Scientist: A tyrosine on one of the target's helices meets the nanobody's CDR1, CDR2 and CDR3 at once. The target is an addiction module antidote protein from Campylobacterales.

Its sequence: MKEEFTKFNLEDYLITDELRKEYLNQVLADGDIEEFKRALFYIAKSKGIENVAKKANLNRESFYKMFKENSKPRFESIFKVVNALDIKLVYA

The starting nanobody: QVQLQESGGGLVQPGGSLRLSCAASGDVSRIIFMGWYRQSPGKQRELVATIGTSGNTYHVYSVKGRFTISRENAKNAWYLQMNSLKPEDTGVYYCHALLSRGRDSWGQGTQVTVSS

The two are predicted to dock like this:
């Protein structure tokens, strides 16, 4: 399924770290892997993709590849990106 | 499905106030965020403010300090309190719900006109 936001931009809702954490926690609770990847990508975009990829020890190509639709990145790579975003995710 | 209905728009003098309301019905438990957007004549729809389920808010710079988004959970209602209105605030105001799984819903819009 294509996820399209043709009438709004998801990044409008992911502007502060508090809102980013709320969204990611809800997506994790829903178990929606593709939406989790989308959310991480938009948050990384808002913080600077080059900076985030560097902090995650990923080159630019590897970073974009892990967020392609239906990609299956290793959990280690996802974990590194989450840490590079400096967002504390906690299971509630 | 989530349905949104705005109310509270109208004509007001510069410096005046209006309170917009957005009532949600349907599968409201799926709402993650609510936002208010506006569309001025000849411009694209733009974000005004957002609010999360925990009450965290964001207001764009042009309205910060004048507009306040809020939520009333018991009524499944969201509000935009607009104070110190200016002619550039004129436009159609839309409420928007971001739902789980990347889905969304728009209200029909309510006209706000700020004119002397």
């Amino acid at each position: 399924m294509k996820e399209e936001f043709t009438k709004f931009n998801l990044e409008d809702y992911l502007i502060t770290d508090e809102l980013r954490k709320e969204y990611l926690n809800q997506v994790l609770a829903d178990g929606d892997i593709e939406e989790f990847k989308r959310a991480l990508f938009y948050i990384a975009k808002s913080k600077g993709i080059e900076n985030v990829a560097k902090k995650a020890n990923l080159n630019r190509e590897s970073f974009y590849k892990m967020f392609k639709e239906n990609s299956k990145p290793r959990f280690e790579s996802i974990f590194k990106v989450v840490n590079a975003l400096d967002i504390k995710l906690v299971y509630a | 499905q989530v349905q949104l209905q705005e109310s509270g728009g109208g004509l007001v003098q510069p410096g005046g106030s209006l309170r917009l309301s957005c009532a949600a019905s349907g599968d409201v438990s799926r709402i993650i965020f609510m936002g208010w957007y506006r569309q001025s004549p000849g411009k694209q729809r733009e974000l005004v403010a957002t609010i999360g389920t925990s009450g965290n808010t964001y207001h764009v710079y042009s309205v910060k300090g004048r507009f306040t988004i809020s939520r009333e959970n018991a009524k499944n209602a969201w509000y935009l309190q607009m104070n110190s209105l200016k002619p550039e605030d004129t436009g159609v105001y839309y409420c928007h719900a971001l739902l789980s799984r990347g889905r969304d819903s728009w209200g029909q819009g309510t006209q706000v006109t700020v004119s002397s």

Colleague: That is target Y13, numbering each chain sequentially, without an antibody scheme. All the structures and binding outcomes here are computed, not measured. Each trial alters the reference, meaning the best binder so far.

Scientist: Binder Y58, in CDR2, rests against target I15. How does Y58F stack up against the reference?

Colleague: Roughly level in predicted binding, so Y58 stays. Phenylalanine still meets I15, suggesting the hydroxyl adds little.

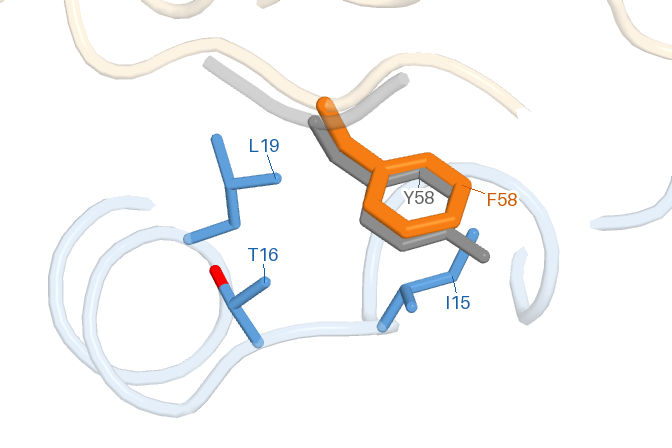
Y58F near target I15, T16 and L19, with the old side chain gray, the new one orange and target residues blue. Throughout, dashed lines are the polar contacts of just the one model drawn; some don't hold up in repeat predictions, and the text doesn't count them.

Scientist: T50, also in CDR2, touches target Y13. Would T50Y give me a better binder?

Colleague: No, a worse one is predicted, with no reliable placement on the target. A ring may crowd Y13.

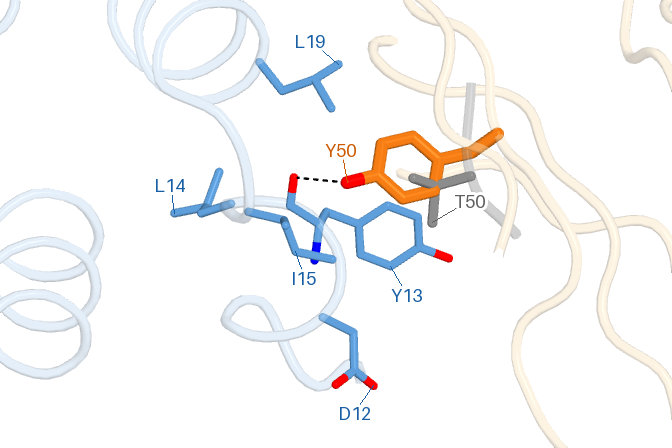
T50Y near target D12, Y13 and L19.

Scientist: In CDR1, G35's backbone hydrogen-bonds to target Y13. In CDR2, N56 touches target E18 and L19 and hydrogen-bonds to E22. Is G35R/N56D likely to strengthen binding?

Colleague: No, it is expected to weaken it greatly. The pose is uncertain. Arginine might not fit, or the target's glutamates might repel aspartate, but the effects aren't separable.

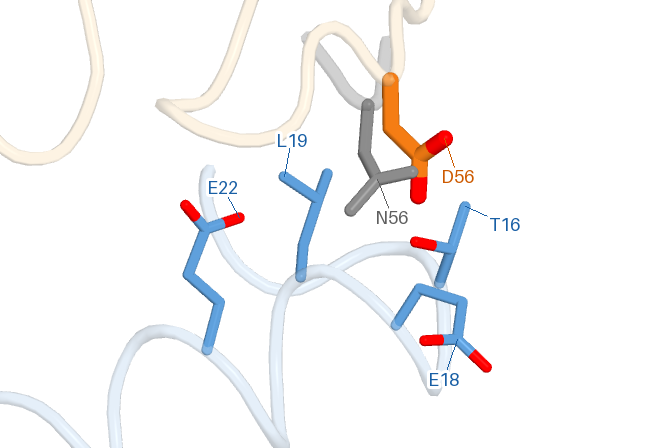
N56D near target E18, L19 and E22.

Scientist: Judge Y58N, which removes the ring beside target I15. Does binding drop?

Colleague: Yes, predicted binding drops steeply, and no dependable pose emerges. Since phenylalanine is tolerated, the position probably needs a broad nonpolar surface.

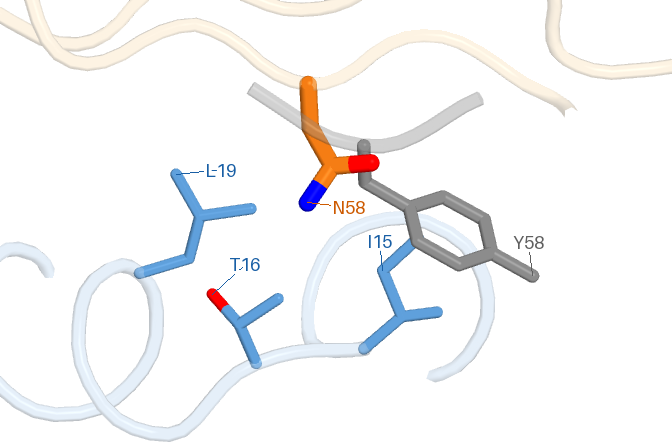
Y58N near target I15, T16 and L19.

Scientist: F33 in CDR1 nestles among target Y13, L19, E22 and Y23, while G102 in CDR3 grazes Y23 and E35. Does F33W/G102Y bring stronger binding?

Colleague: No, modelled binding is far weaker, with the geometry unresolved. Either larger side chain could be crowding the interface.

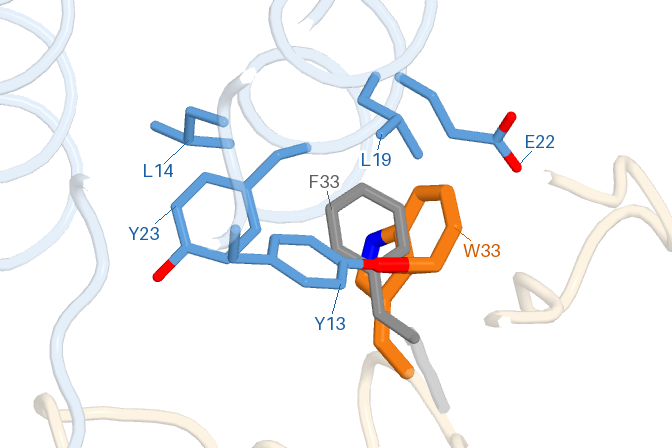
F33W near target Y13, L19, E22 and Y23.

Scientist: Is N56T likely to hurt, given the asparagine's contacts with target E18, L19 and E22?

Colleague: No, the predicted interaction stays about the same, so N56 remains. Threonine loses E18 but keeps L19 and a hydrogen bond to E22, which apparently suffices.

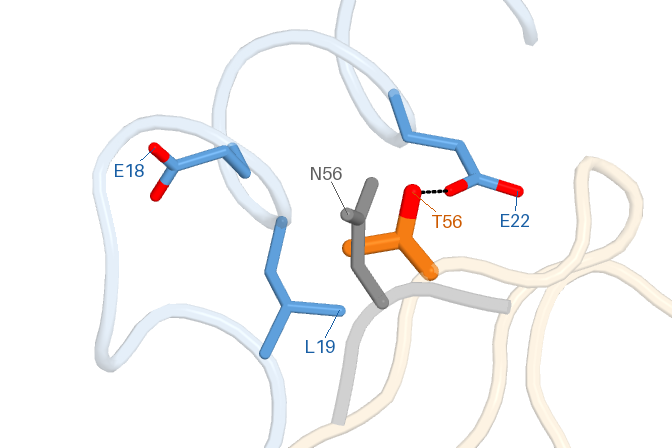
N56T near target E18, L19 and E22.

Scientist: G35P/S100A replaces the glycine bonded to target Y13 and a CDR3 serine that brushes target D30. How does it compare?

Colleague: It is predicted to fall behind the reference, without a trustworthy pose. Proline restricts the backbone and lacks an amide hydrogen, which could disturb that bond, though S100A may contribute.

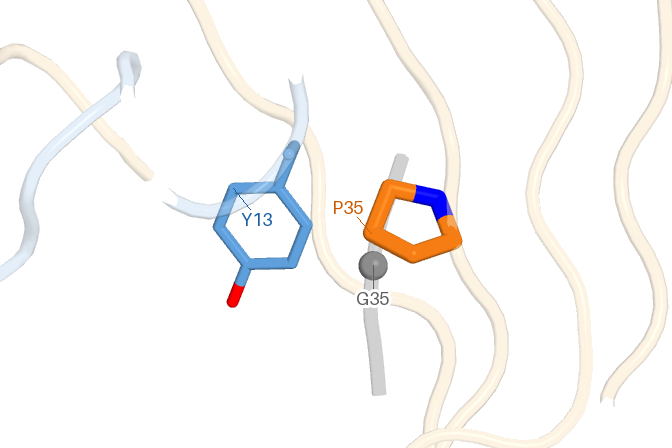
G35P near target Y13.

Scientist: L98 in CDR3 lies among target F8, L10, Y13 and Y23. Would ordering L98R get me a better binder?

Colleague: No, a far worse one by prediction. Its placement is unclear, but burying a charge among those largely nonpolar residues is probably costly.

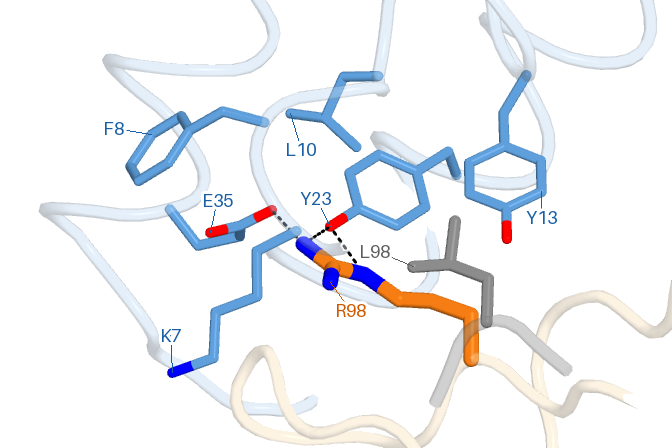
L98R near target F8, L10, Y13 and Y23.

Scientist: Binder F33 and L98 both touch target Y13 and Y23. Is F33H/L98K likely to strengthen binding?

Colleague: No, computed binding weakens sharply, leaving no credible pose. Both substitutions bring polarity to a hydrophobic patch, so either could be responsible.

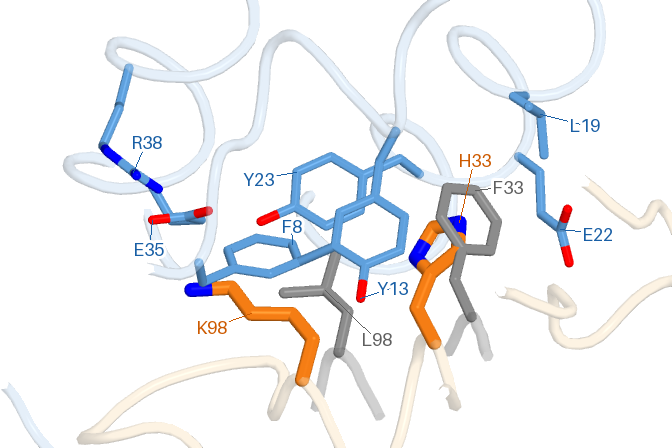
F33H/L98K near target F8, Y13, L19 and Y23.

Scientist: I32 in CDR1 leans on target Y23 and Q26. Does binding drop with I32R?

Colleague: No, predicted binding climbs, and this becomes the reference. Arginine lies along target Y23 and V27 and forms salt bridges with D30 and E35. Its long stem probably preserves packing while its tip reaches the acids. Binder T53 also gains a hydrogen bond to target Q26.

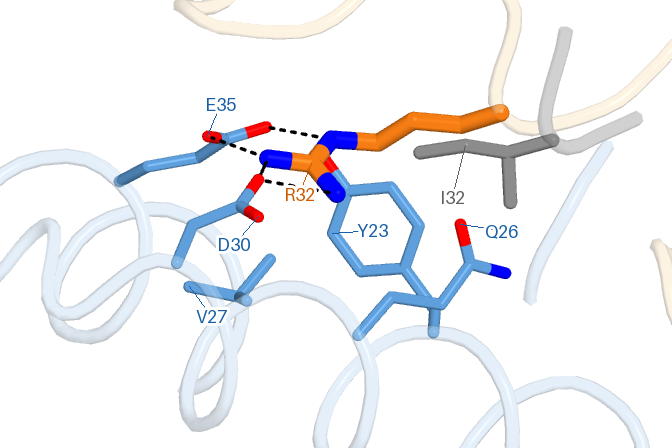
I32R near target Y23, V27, D30 and E35.

Scientist: Binder G102 now only skims target E35. Does G102E bring stronger binding?

Colleague: Yes, stronger binding is predicted, and E102 joins R32 in the reference. It contacts target L10, R38 and Y42, forming a salt bridge with R38. Those gains seem to outweigh the like charge of nearby E35.

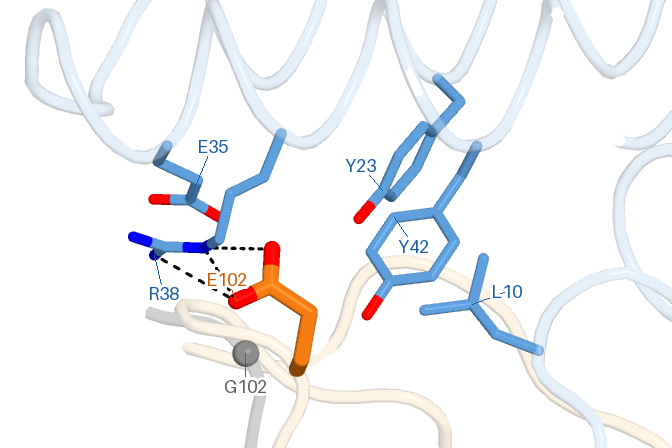
G102E near target L10, E35, R38 and Y42.

Scientist: Its CDR3 neighbor R103 hardly reaches target F8. Is R103L likely to hurt?

Colleague: Yes, it is predicted to hurt badly. Leucine makes no lasting target contact. Binder R32 loses its salt bridge to target E35 and its backbone bond to Q26, while binder R101 trades a backbone bond to E35 for a salt bridge. The effect may be indirect, and these contacts don't readily explain its size.

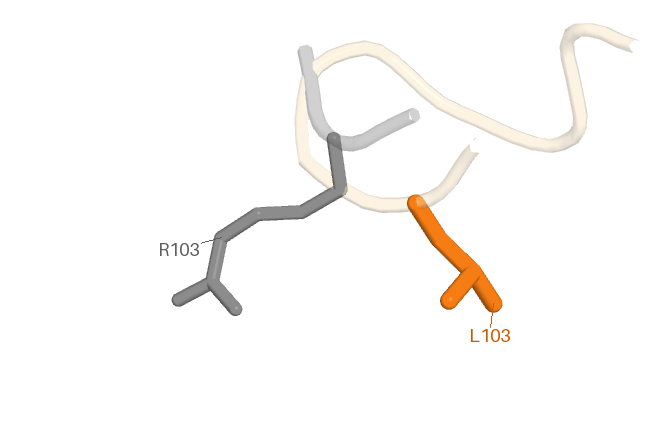
R103L, with no target residue near enough to draw.

Scientist: In CDR2, S54 has a backbone hydrogen bond with target E22, and N56 meets E18, L19 and E22. How does S54E/N56T stack up?

Colleague: Ahead in predicted binding, so both enter the reference. E54 keeps the backbone bond and lies against target E22 and Q26, despite sharing E22's charge. T56 touches E18, L19 and E22, adding a backbone bond to E22, and binder T50 and Y58 now reach L19. Closer packing may explain the gain. N56T alone is neutral in the starting design, but that different background leaves the credit unsettled.

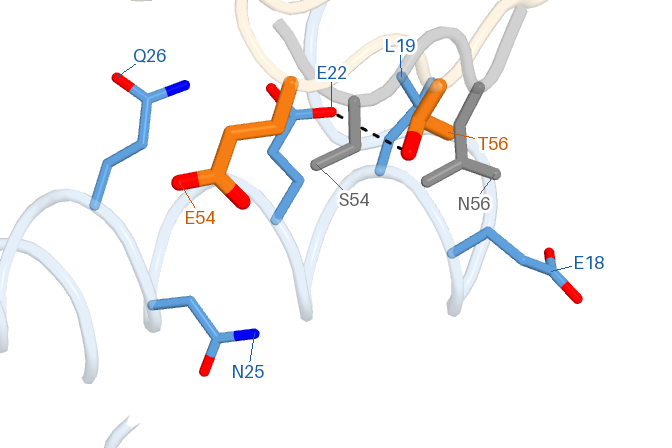
S54E/N56T near target E18, L19, E22 and Q26.

Scientist: S29 in CDR1 has no stable target contact, while T53 in CDR2 hydrogen-bonds to target Q26 and, through the backbone, E22. Would S29F/T53A give me a better binder?

Colleague: No, a worse one is expected. F29 finds no steady partner, and A53 keeps only the E22 bond. Binder R32 also loses target V27 and E35. These losses may matter, but this trial isolates neither substitution.

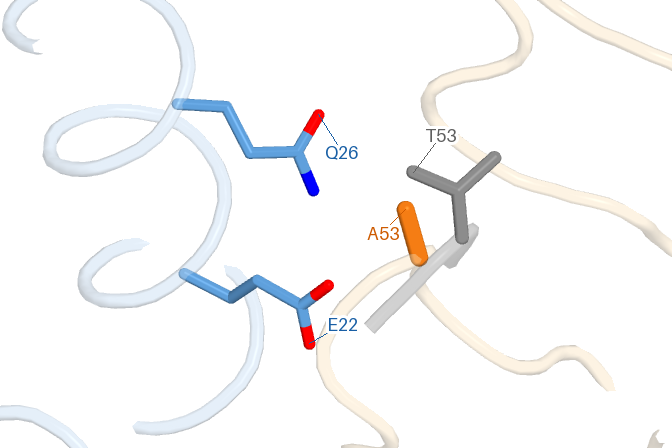
T53A near target E22 and Q26.

Scientist: T53A/S100R replaces that same threonine and a serine now just grazing target E35. Is it likely to strengthen binding?

Colleague: No, the prediction is neutral, and the reference stands. A53 again lacks the Q26 bond, while R100 forms a salt bridge with target D30, possibly balancing the loss.

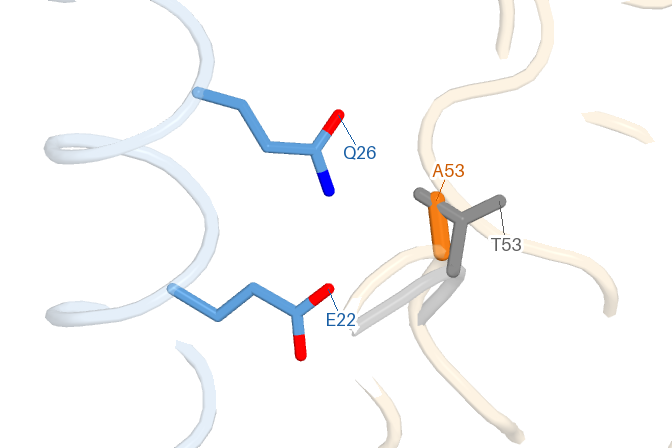
T53A beside target E22 and Q26.

Scientist: Judge T53A alone, at that contact with target E22 and Q26. Does binding drop?

Colleague: Yes, modelled binding drops, so T53 stays. The backbone bond survives but the Q26 bond goes, suggesting the hydroxyl matters. By comparison, S100R appears to compensate in the previous trial.

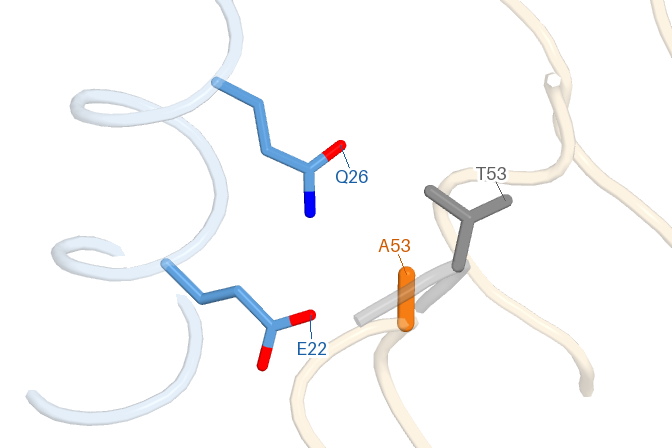
T53A with target E22 and Q26.

Scientist: Binder L98 currently sits against target F8, L10 and Y13. Does L98A bring stronger binding?

Colleague: No, predicted binding weakens greatly. Alanine still touches F8 and Y13 but misses L10, and binder Y37 shifts its hydrogen bond from target D12 to Y13. Together with L98R, this suggests the position needs both bulk and nonpolar character.

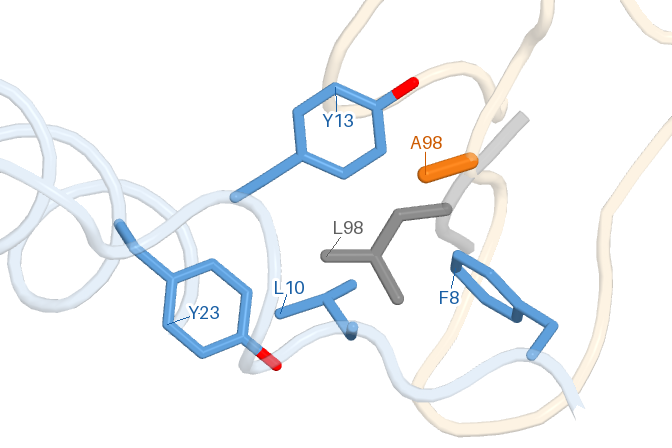
L98A near target F8, L10, Y13 and Y23.

Scientist: Which design is best overall?

Colleague: The one carrying I32R/S54E/N56T/G102E. It is predicted to bind far better than the start, with a confidently modelled interface.

Its sequence: QVQLQESGGGLVQPGGSLRLSCAASGDVSRIRFMGWYRQSPGKQRELVATIGTEGTTYHVYSVKGRFTISRENAKNAWYLQMNSLKPEDTGVYYCHALLSRERDSWGQGTQVTVSS

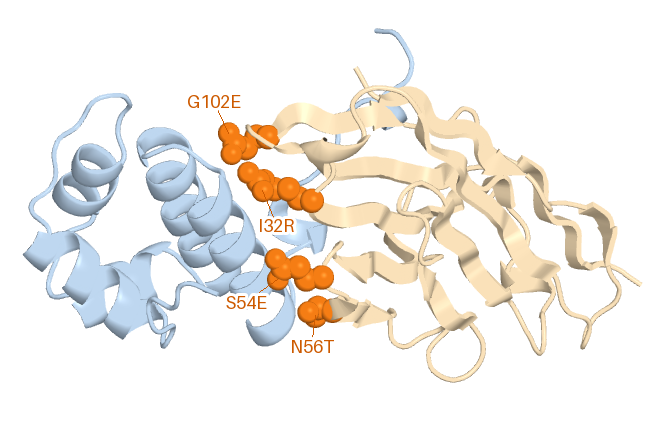
The final complex, with the target pale blue, the binder pale orange and the changed side chains as orange spheres.

Scientist: What does this target want from a binder?

Colleague: The predictions favor a hydrophobic center, with binder F33 and L98 around target Y13, small residues at binder positions 35 and 50, and an aromatic ring at 58 against target I15. Binder H96 also hydrogen-bonds to Y13, though no trial tests it.

Around that center, they favor arginine at 32 for target D30 and E35, glutamate at 102 for target R38, threonine at 53 for target Q26, and the pair E54 and T56 along target E22. They argue against charging or shrinking binder L98, putting a large ring at 50, placing a small polar residue at 58, or swapping R103 for leucine, however slight that arginine's direct contact looks.